# Edits to a minibinder against a Planctomycetota DUF4332 domain-containing protein

The target was a DUF4332 domain-containing protein from Planctomycetota.

Target sequence: MVQWTLQSNACDVLSLGPRAAGRLATVGVRTVAELLAIKPQVAADQQFSAETIAAWQREAQLLLTMPLLPSNAARILAAIHMNSSERLLHSTPTQLIAEIESLWRDPNGPTWLASQEKPSVRAVCAWIGIAHQAHKSKAA

Starting binder sequence: PRVEDLAEALKNPEVRKAAAELDRKFAALMRKDAAYASLGSPEISRQLDEQKDSLYESFERRVLAIQ

Co-folded model of the target and the binder:
């Protein structure tokens, strides 16, 4: 189990391929802290939109607080603009499932969805359970 | 079999009732899970996992039967 920090390599946290990693290096981003500090509009280019970069920021925030999340879960949750364990903790399963399903219905949705299965009820409930575990640790 | 489009299914008031029941029972299981976490019992943990699995299966069967 890897525990990520603000000093972790952002490309490792997000499992980015070489083109995305190259873009972050070009704009001076190596660590999660540096990724979270940039303005997506400034980092965007022809290949990587500002929304893509903002989604990477949200994904990194989720993984910092909930390292037990599967990487596909963090990416899907970031795509629906989820960026905190506290918001996930207070989500209901059916409301969250319906919001996630909207990604597959959006004709302008992320292109990487073509290679993804929609998460099951079981999977979404497990993700909310991970947020509950992260909340318990916060009390310490 | 799985529910493929819950957002569409939720337009039916009977599906909304099933969803409210899932959400309520899931919250109760999360409270039970937290209450038993300090005991560290593999047997209790397995039983809670089975209750979660049964809850998800029951929800999906009910929604499919309504549709």
């Amino acid at each position: 189990m890897v525990q990520w920090t603000l000093q972790s390599n952002a490309c490792d946290v997000l499992s980015l391929g070489p083109r995305a990693a190259g873009r972050l290096a070009t704009v001076g981003v190596r660590t999660v802290a540096e990724l979270l500090a940039i303005k997506p509009q400034v980092a965007a280019d022809q290949q990587f939109s500002a929304e893509t970069i903002a989604a990477w920021q949200r994904e990194a925030q989720l993984l910092l607080t909930m390292p037990l999340l599967p990487s596909n879960a963090a990416r899907i949750l970031a795509a629906i603009h989820m960026n905190s364990s506290e918001r996930l903790l207070h989500s209901t399963p059916t409301q969250l499932i319906a919001e996630i399903e909207s990604l597959w219905r959006d004709p302008n949705g992320p292109t990487w969805l073509a290679s993804q299965e929609k998460p099951s009820v079981r999977a979404v409930c497990a993700w909310i359970g991970i947020a509950h575990q992260a909340h318990k640790s916060k009390a310490a | 079999p799985r529910v493929e489009d819950l957002a569409e299914a939720l337009k039916n008031p009977e599906v909304r009732k099933a969803a409210a029941e899932l959400d309520r029972k899931f919250a109760a299981l999360m409270r039970k899970d937290a209450a038993y976490a300090s005991l560290g019992s593999p047997e209790i943990s397995r039983q809670l996992d089975e209750q979660k699995d049964s809850l998800y299966e029951s929800f999906e069967r009910r929604v499919l039967a309504i549709q």

All structures and effects on binding were computed predictions, presumably reasonable estimates but not measurements.

## L6D+A19N

The first candidate introduced L6D+A19N into the starting design, the initial reference. Binder L6, in helix 1, had rested against target T94 and I97 and hydrogen-bonded through its backbone to target E101. Binder A19, in helix 2, had touched T94.

Against the target, this form was predicted to perform worse than the reference. N19 still touched T94, but D6 lost the leucine's contacts and the pose shifted. The new carboxylate lay near E101, so charge repulsion may have contributed.

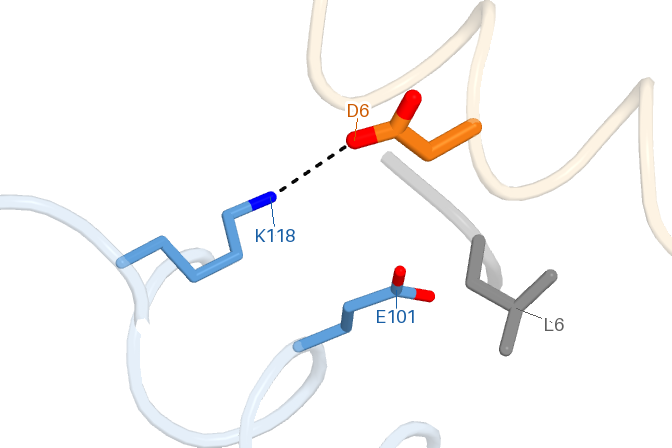
L6D with target E101 and K118, the old binder overlaid on the new pose, showing the old side chain in gray, the new one in orange and target residues in blue. The close-ups each come from a single predicted structure, whose polar contacts are dashed; the discussion ignores those that don't recur across predictions.

## L6K

L6K placed a positive charge where the binder's leucine had met target T94, I97 and E101. With this edit, the binder was predicted to grip the target far worse. K6 only grazed target A98, and binder R2 and E4 lost contacts with target S120 and K118, respectively. A charge complementary to E101 apparently could not replace the leucine's hydrophobic packing.

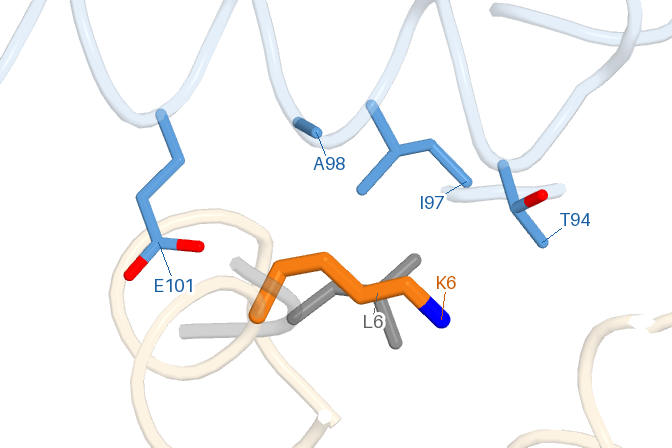
L6K with target T94, I97, A98 and E101.

## V3I+D5N

V3I+D5N altered the binder's N-terminal loop. V3 had no steady target contact, while D5 formed a salt bridge with target R105 but also lay near the negative charge of target E101.

The predicted outcome was a more stable complex, and this candidate became the reference. I3 made no lasting contact, N5 lightly touched E101 and R105, and binder L22 gained contact with target P93. Relief of repulsion from E101 may have outweighed the lost salt bridge, although neither edit was tested alone.

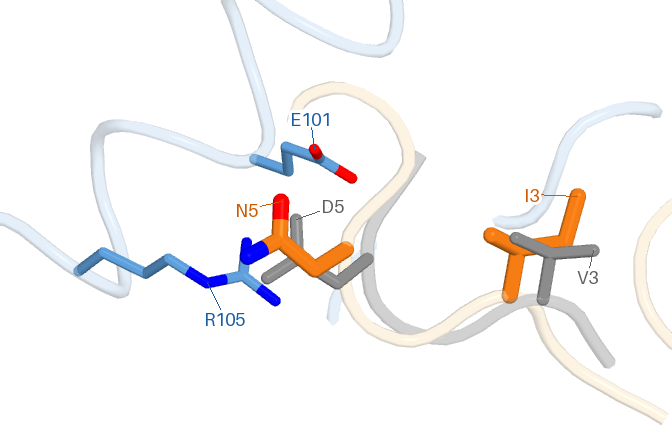
D5N and V3I with target E101 and R105.

## R46K

R46K exchanged one positive side chain for another at a position in binder helix 3 without steady target contact. Our calculations indicated that the edit was roughly neutral toward complex formation, and it was not carried forward. K46 also stayed out of the interface, which probably explained the lack of effect.

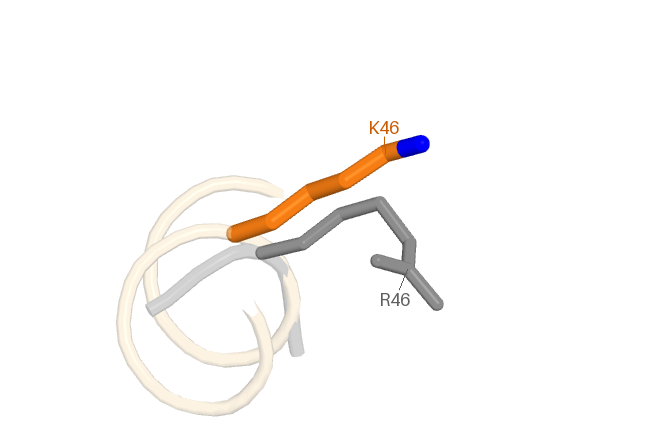
R46K, with no target residue near enough to be drawn.

## E4Y+A7N

E4Y+A7N changed binder residues that had hydrogen-bonded through their backbones, E4 to target K118 and A7 to target E101. The predicted effect on binding was strongly unfavorable.

Y4 only brushed E101 and K118, and binder R2 lost its hydrogen bond to the K118 backbone. N7 kept the E101 bond and added others to target S102 and the backbone of target A98. Hydrogen bonds to a partner replace bonds to water, so these may have gained too little to offset the disturbed loop.

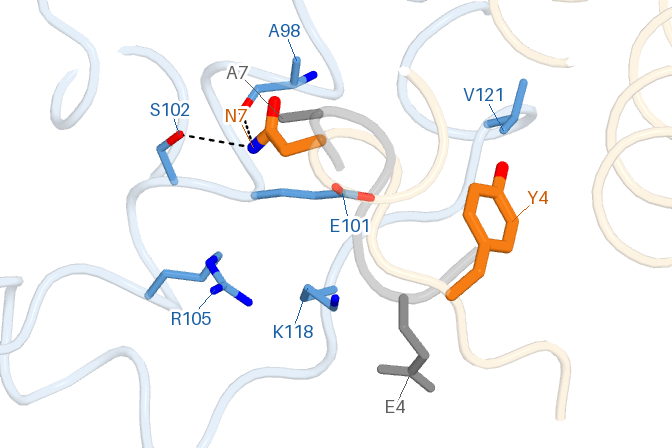
A7N and E4Y with target A98, E101, S102, R105, K118 and V121.

## E4L+E60Y

E4L+E60Y replaced binder E4, whose backbone had bonded to target K118, and binder E60, which had leaned on target V121 from helix 3. This form was predicted to perform far worse than the reference.

L4 barely reached target E101, and Y60 found no steady contact. Binder Y56 also separated from V121, and binder F59 from target T94. Helix 3 may have been less well seated, though either edit could have caused the decline.

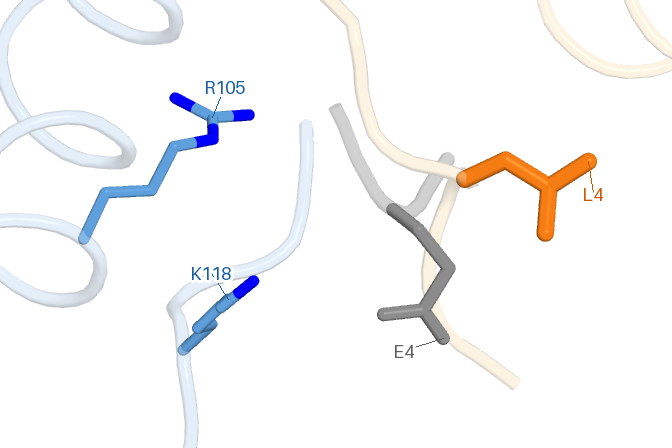
E4L with target R105 and K118.

## D23S+M30H

D23S+M30H altered binder helix 2. D23 had sat against target T92 and T94, hydrogen-bonding to the side chain and backbone of T94, while M30 had touched target H132. With these edits, the modelled grip on the target was far weaker.

S23 only skimmed target T92 and P93, whereas H30 lay against target G129 and H132. The pose shifted, and the binder's loop lost its bonds to target K118. Serine was probably too short to reproduce the aspartate's hydrogen bonds, although M30H may also have mattered.

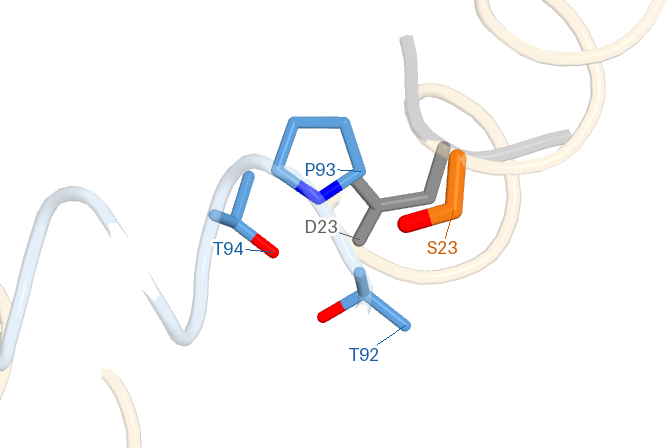
D23S with target T92, P93 and T94.

## A19T+M30L

A19T+M30L changed the binder residues touching target T94 and H132, respectively. The computed outcome was a greatly destabilized complex. Each new side chain kept its predecessor's partner, but binder L22 left target P93 and binder F59 left T94. These contact changes did not explain so large an effect. Threonine's lower helix propensity was one possible factor.

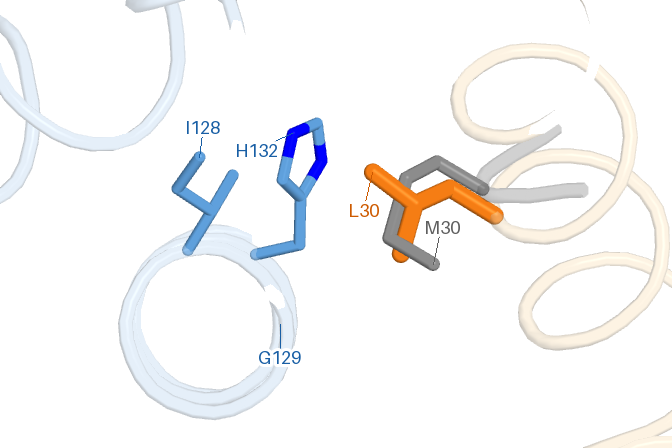
M30L with target I128, G129 and H132.

## N5H+L6E

N5H+L6E replaced binder N5, in light contact with target E101 and R105, and binder L6, which had engaged target T94, I97 and E101. Our calculations indicated that the pair strongly disfavored complex formation.

H5 had no steady contact, and E6 brought a negative charge close to E101. The pose shifted, and binder R2, E4 and A7 lost their hydrogen bonds to the target. As with aspartate and lysine at position 6, lost hydrophobic packing was a likely cause, here perhaps compounded by repulsion.

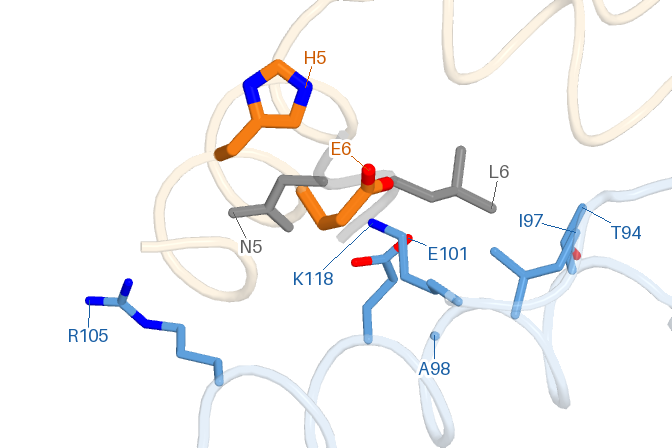
L6E and N5H with target T94, I97, A98, E101, R105 and K118.

## A7K

A7K lengthened the binder residue whose backbone had bonded to target E101. Its predicted effect on binding was unfavorable. That bond disappeared, and K7 made only glancing contact with target A98, E101, S102 and R105. The lysine formed no salt bridge with E101 and may have been too large to sit close to the target helix.

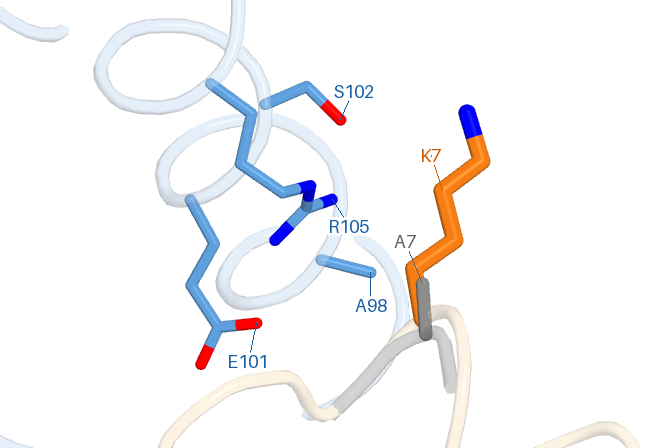
A7K with target A98, E101, S102 and R105.

## E60Q

E60Q removed the charge from binder E60, which had touched target V121, while nearly preserving its shape. Against the target, this form was predicted to perform far worse than the reference. Q60 held no steady contact, and binder L22 lost target P93. Longer-range attraction to the target's basic residues may have favored glutamate, but the contacts alone did not account for the size of the loss.

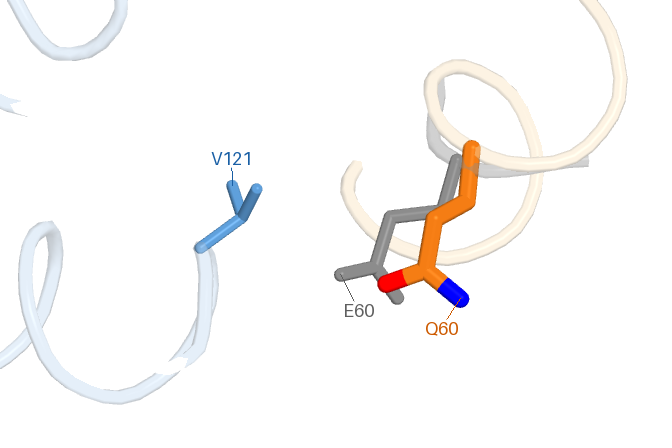
E60Q with target V121.

## A7L

A7L put a bulky hydrophobic side chain on the binder residue bonded through its backbone to target E101. With it, the binder was expected to hold the target far less well.

L7 kept the bond and pressed against target A98, E101 and S102, and binder D23 gained a hydrogen bond to target T92. However, binder R2, L6 and L22 lost contacts with target K118, T94 and P93, respectively. The extra bulk plausibly acted as a wedge.

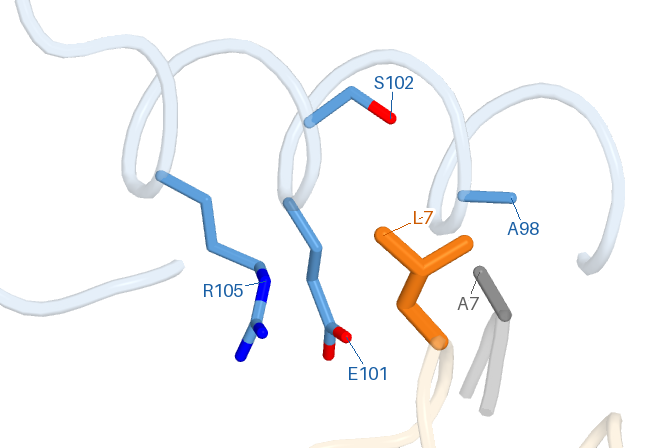
A7L with target A98, E101, S102 and R105.

## F26W+Y56N

F26W+Y56N enlarged one binder aromatic and removed another. F26 had covered target P93, C125 and I128, and Y56 had lain along target V121, R122 and C125. The predicted outcome was a much less stable complex.

W26 no longer reached I128, nor N56 V121, although binder D33 gained a hydrogen bond to target Q133. Poorer coverage of the hydrophobic surface was a likely cause, and either edit could have contributed.

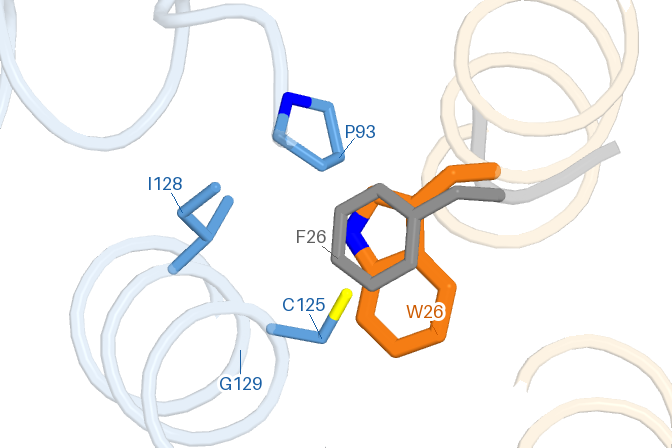
F26W with target P93, C125, I128 and G129.

## D53Y+F59Y

D53Y+F59Y altered binder helix 3, where D53 had formed a salt bridge with target R122 and F59 had contacted target T94 and V121. In our calculations, the pair strongly disfavored complex formation.

Y53 still lay against R122 but could not pair with its charge, while Y59 kept the phenylalanine's partners. The missing salt bridge was a plausible reason, though a cost from the added hydroxyl at position 59 could not be excluded.

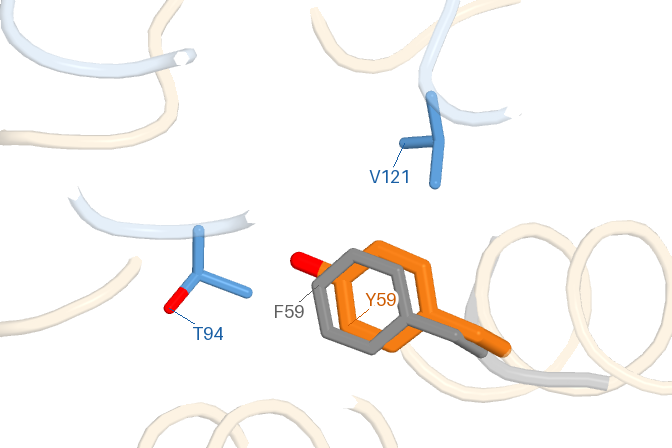
F59Y with target T94 and V121.

## A7V

A7V added a branched side chain to the binder residue whose backbone had bonded to target E101. The computed effect on binding was unfavorable. V7 retained the bond and contacted target A98, and binder D23 gained a bond to target T92, but binder L22 lost target P93. Together with the other replacements of A7, this suggested limited room, although size alone did not set the penalty.

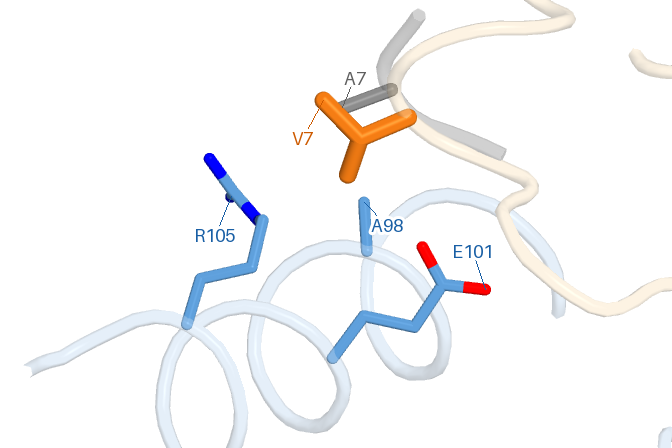
A7V with target A98, E101 and R105.

## L22Q+D23Q

L22Q+D23Q changed neighbors in binder helix 2. L22 had rested on target P93 and T94, and D23 had touched target T92 and hydrogen-bonded to T94. This form was predicted to perform far worse than the reference. The binder could not be placed reliably on the target, so no new contacts could be assigned. Changing adjacent packing and hydrogen-bonding residues may have removed an anchor.

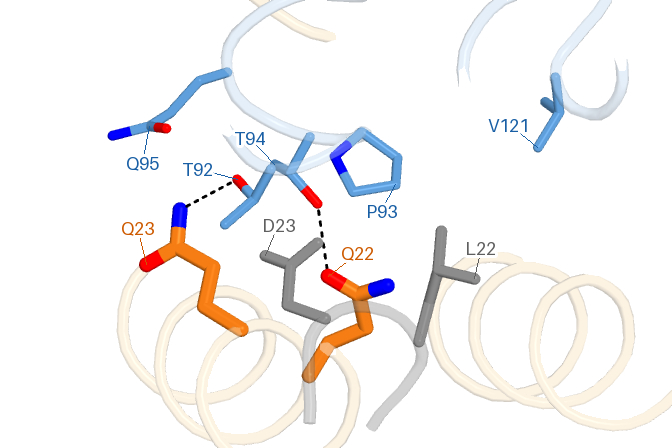
D23Q and L22Q with target T92, P93, T94, Q95 and V121.

## L22A

L22A trimmed the binder leucine that had touched target P93 and T94. With this edit, the predicted grip was weaker. A22 made no steady contact, binder Y56 traded target R122 for P93, and the binder's loop lost its bonds to target K118, although binder D23 gained one to target T92. Alanine was probably too small to fill the leucine's place.

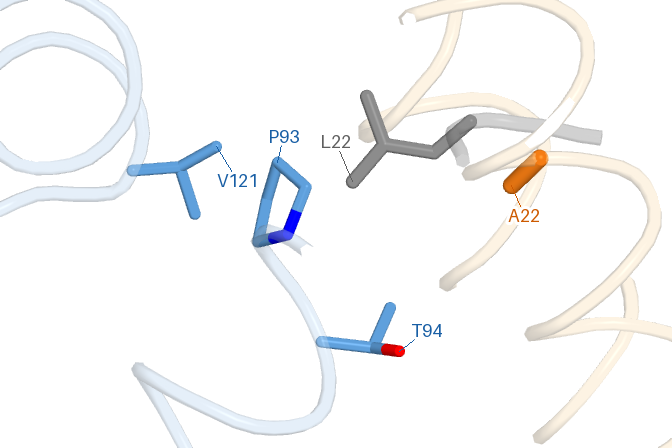
L22A with target P93, T94 and V121.

## E4D+F59H

E4D+F59H shortened binder E4, whose backbone had bonded to target K118, and put a polar ring where binder F59 had met target T94 and V121. The modelled outcome was a large loss of complex stability.

D4 only grazed target E101 and K118, and H59 had no steady contact. Binder R2, L6 and Y56 also lost contacts with K118, T94 and V121, respectively. Reduced hydrophobic packing around V121 may have contributed, but the edits were not separated.

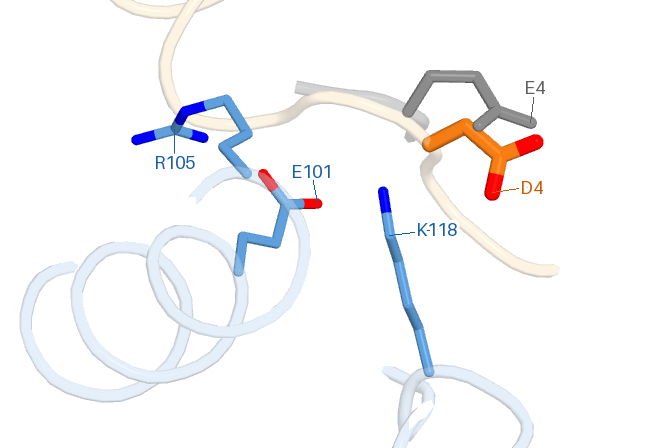
E4D with target E101, R105 and K118.

## F26L

F26L substituted a smaller aliphatic side chain for the binder ring that had covered target P93, C125 and I128. Our calculations indicated that the edit favored complex formation, and this candidate became the reference.

The pose shifted, with L26 settling against target P93, V121 and C125. Binder M30 gained C125, binder D23 bonded to target T92, and binder L6 moved from target T94 to A98. The smaller side chain may have let helix 2 seat more closely. Binder R2 and E4 lost their bonds to target K118, suggesting that those bonds were dispensable.

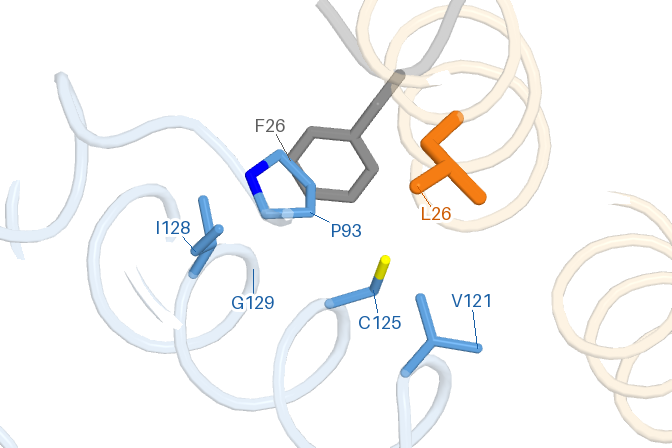
F26L with target P93, V121, C125, I128 and G129.

## V3I+D5N+F26L

The best design overall carried V3I+D5N+F26L. It was predicted to bind far better than the starting design, and its interface was modelled with confidence.

Final binder sequence: PRIENLAEALKNPEVRKAAAELDRKLAALMRKDAAYASLGSPEISRQLDEQKDSLYESFERRVLAIQ

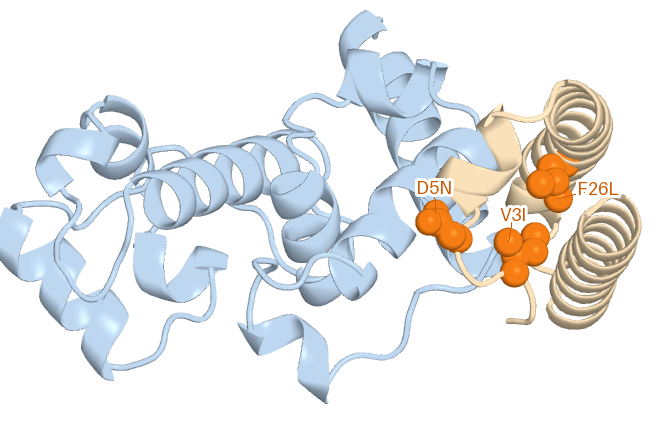
The whole final complex, with the target in pale blue, the binder in pale orange and the side chains changed by V3I+D5N+F26L as orange spheres.

The predictions favored hydrophobic side chains of fitting size against the target's helices. In the final design, binder L6 met target I97 and A98, and binder A19 and L22 met target T94. Binder L26, M30 and Y56 together covered target P93, I97, V121, C125 and I128, with leucine preferred over phenylalanine at position 26.

Polar contacts complemented this packing. Binder D23 hydrogen-bonded to target T92 and T94, and binder D49 and D53 formed salt bridges with target R122, against which binder K52 also lay. The backbones of binder E4 and L6 bonded to target R105 and E101, respectively. A neutral asparagine appeared to suit binder position 5, though it was only introduced together with V3I.

Single edits argued against lysine at binder position 6, side chains larger than alanine at 7, truncation of L22 and glutamine at 60. Paired edits argued, less specifically, against acids at 6, more polar rings at 59, and replacing E4, A19, D23, M30, D53 or Y56. Overall, the predictions favored preserving the hydrophobic face and the aspartates facing target T94 and R122, while keeping negative charge and extra bulk away from target E101.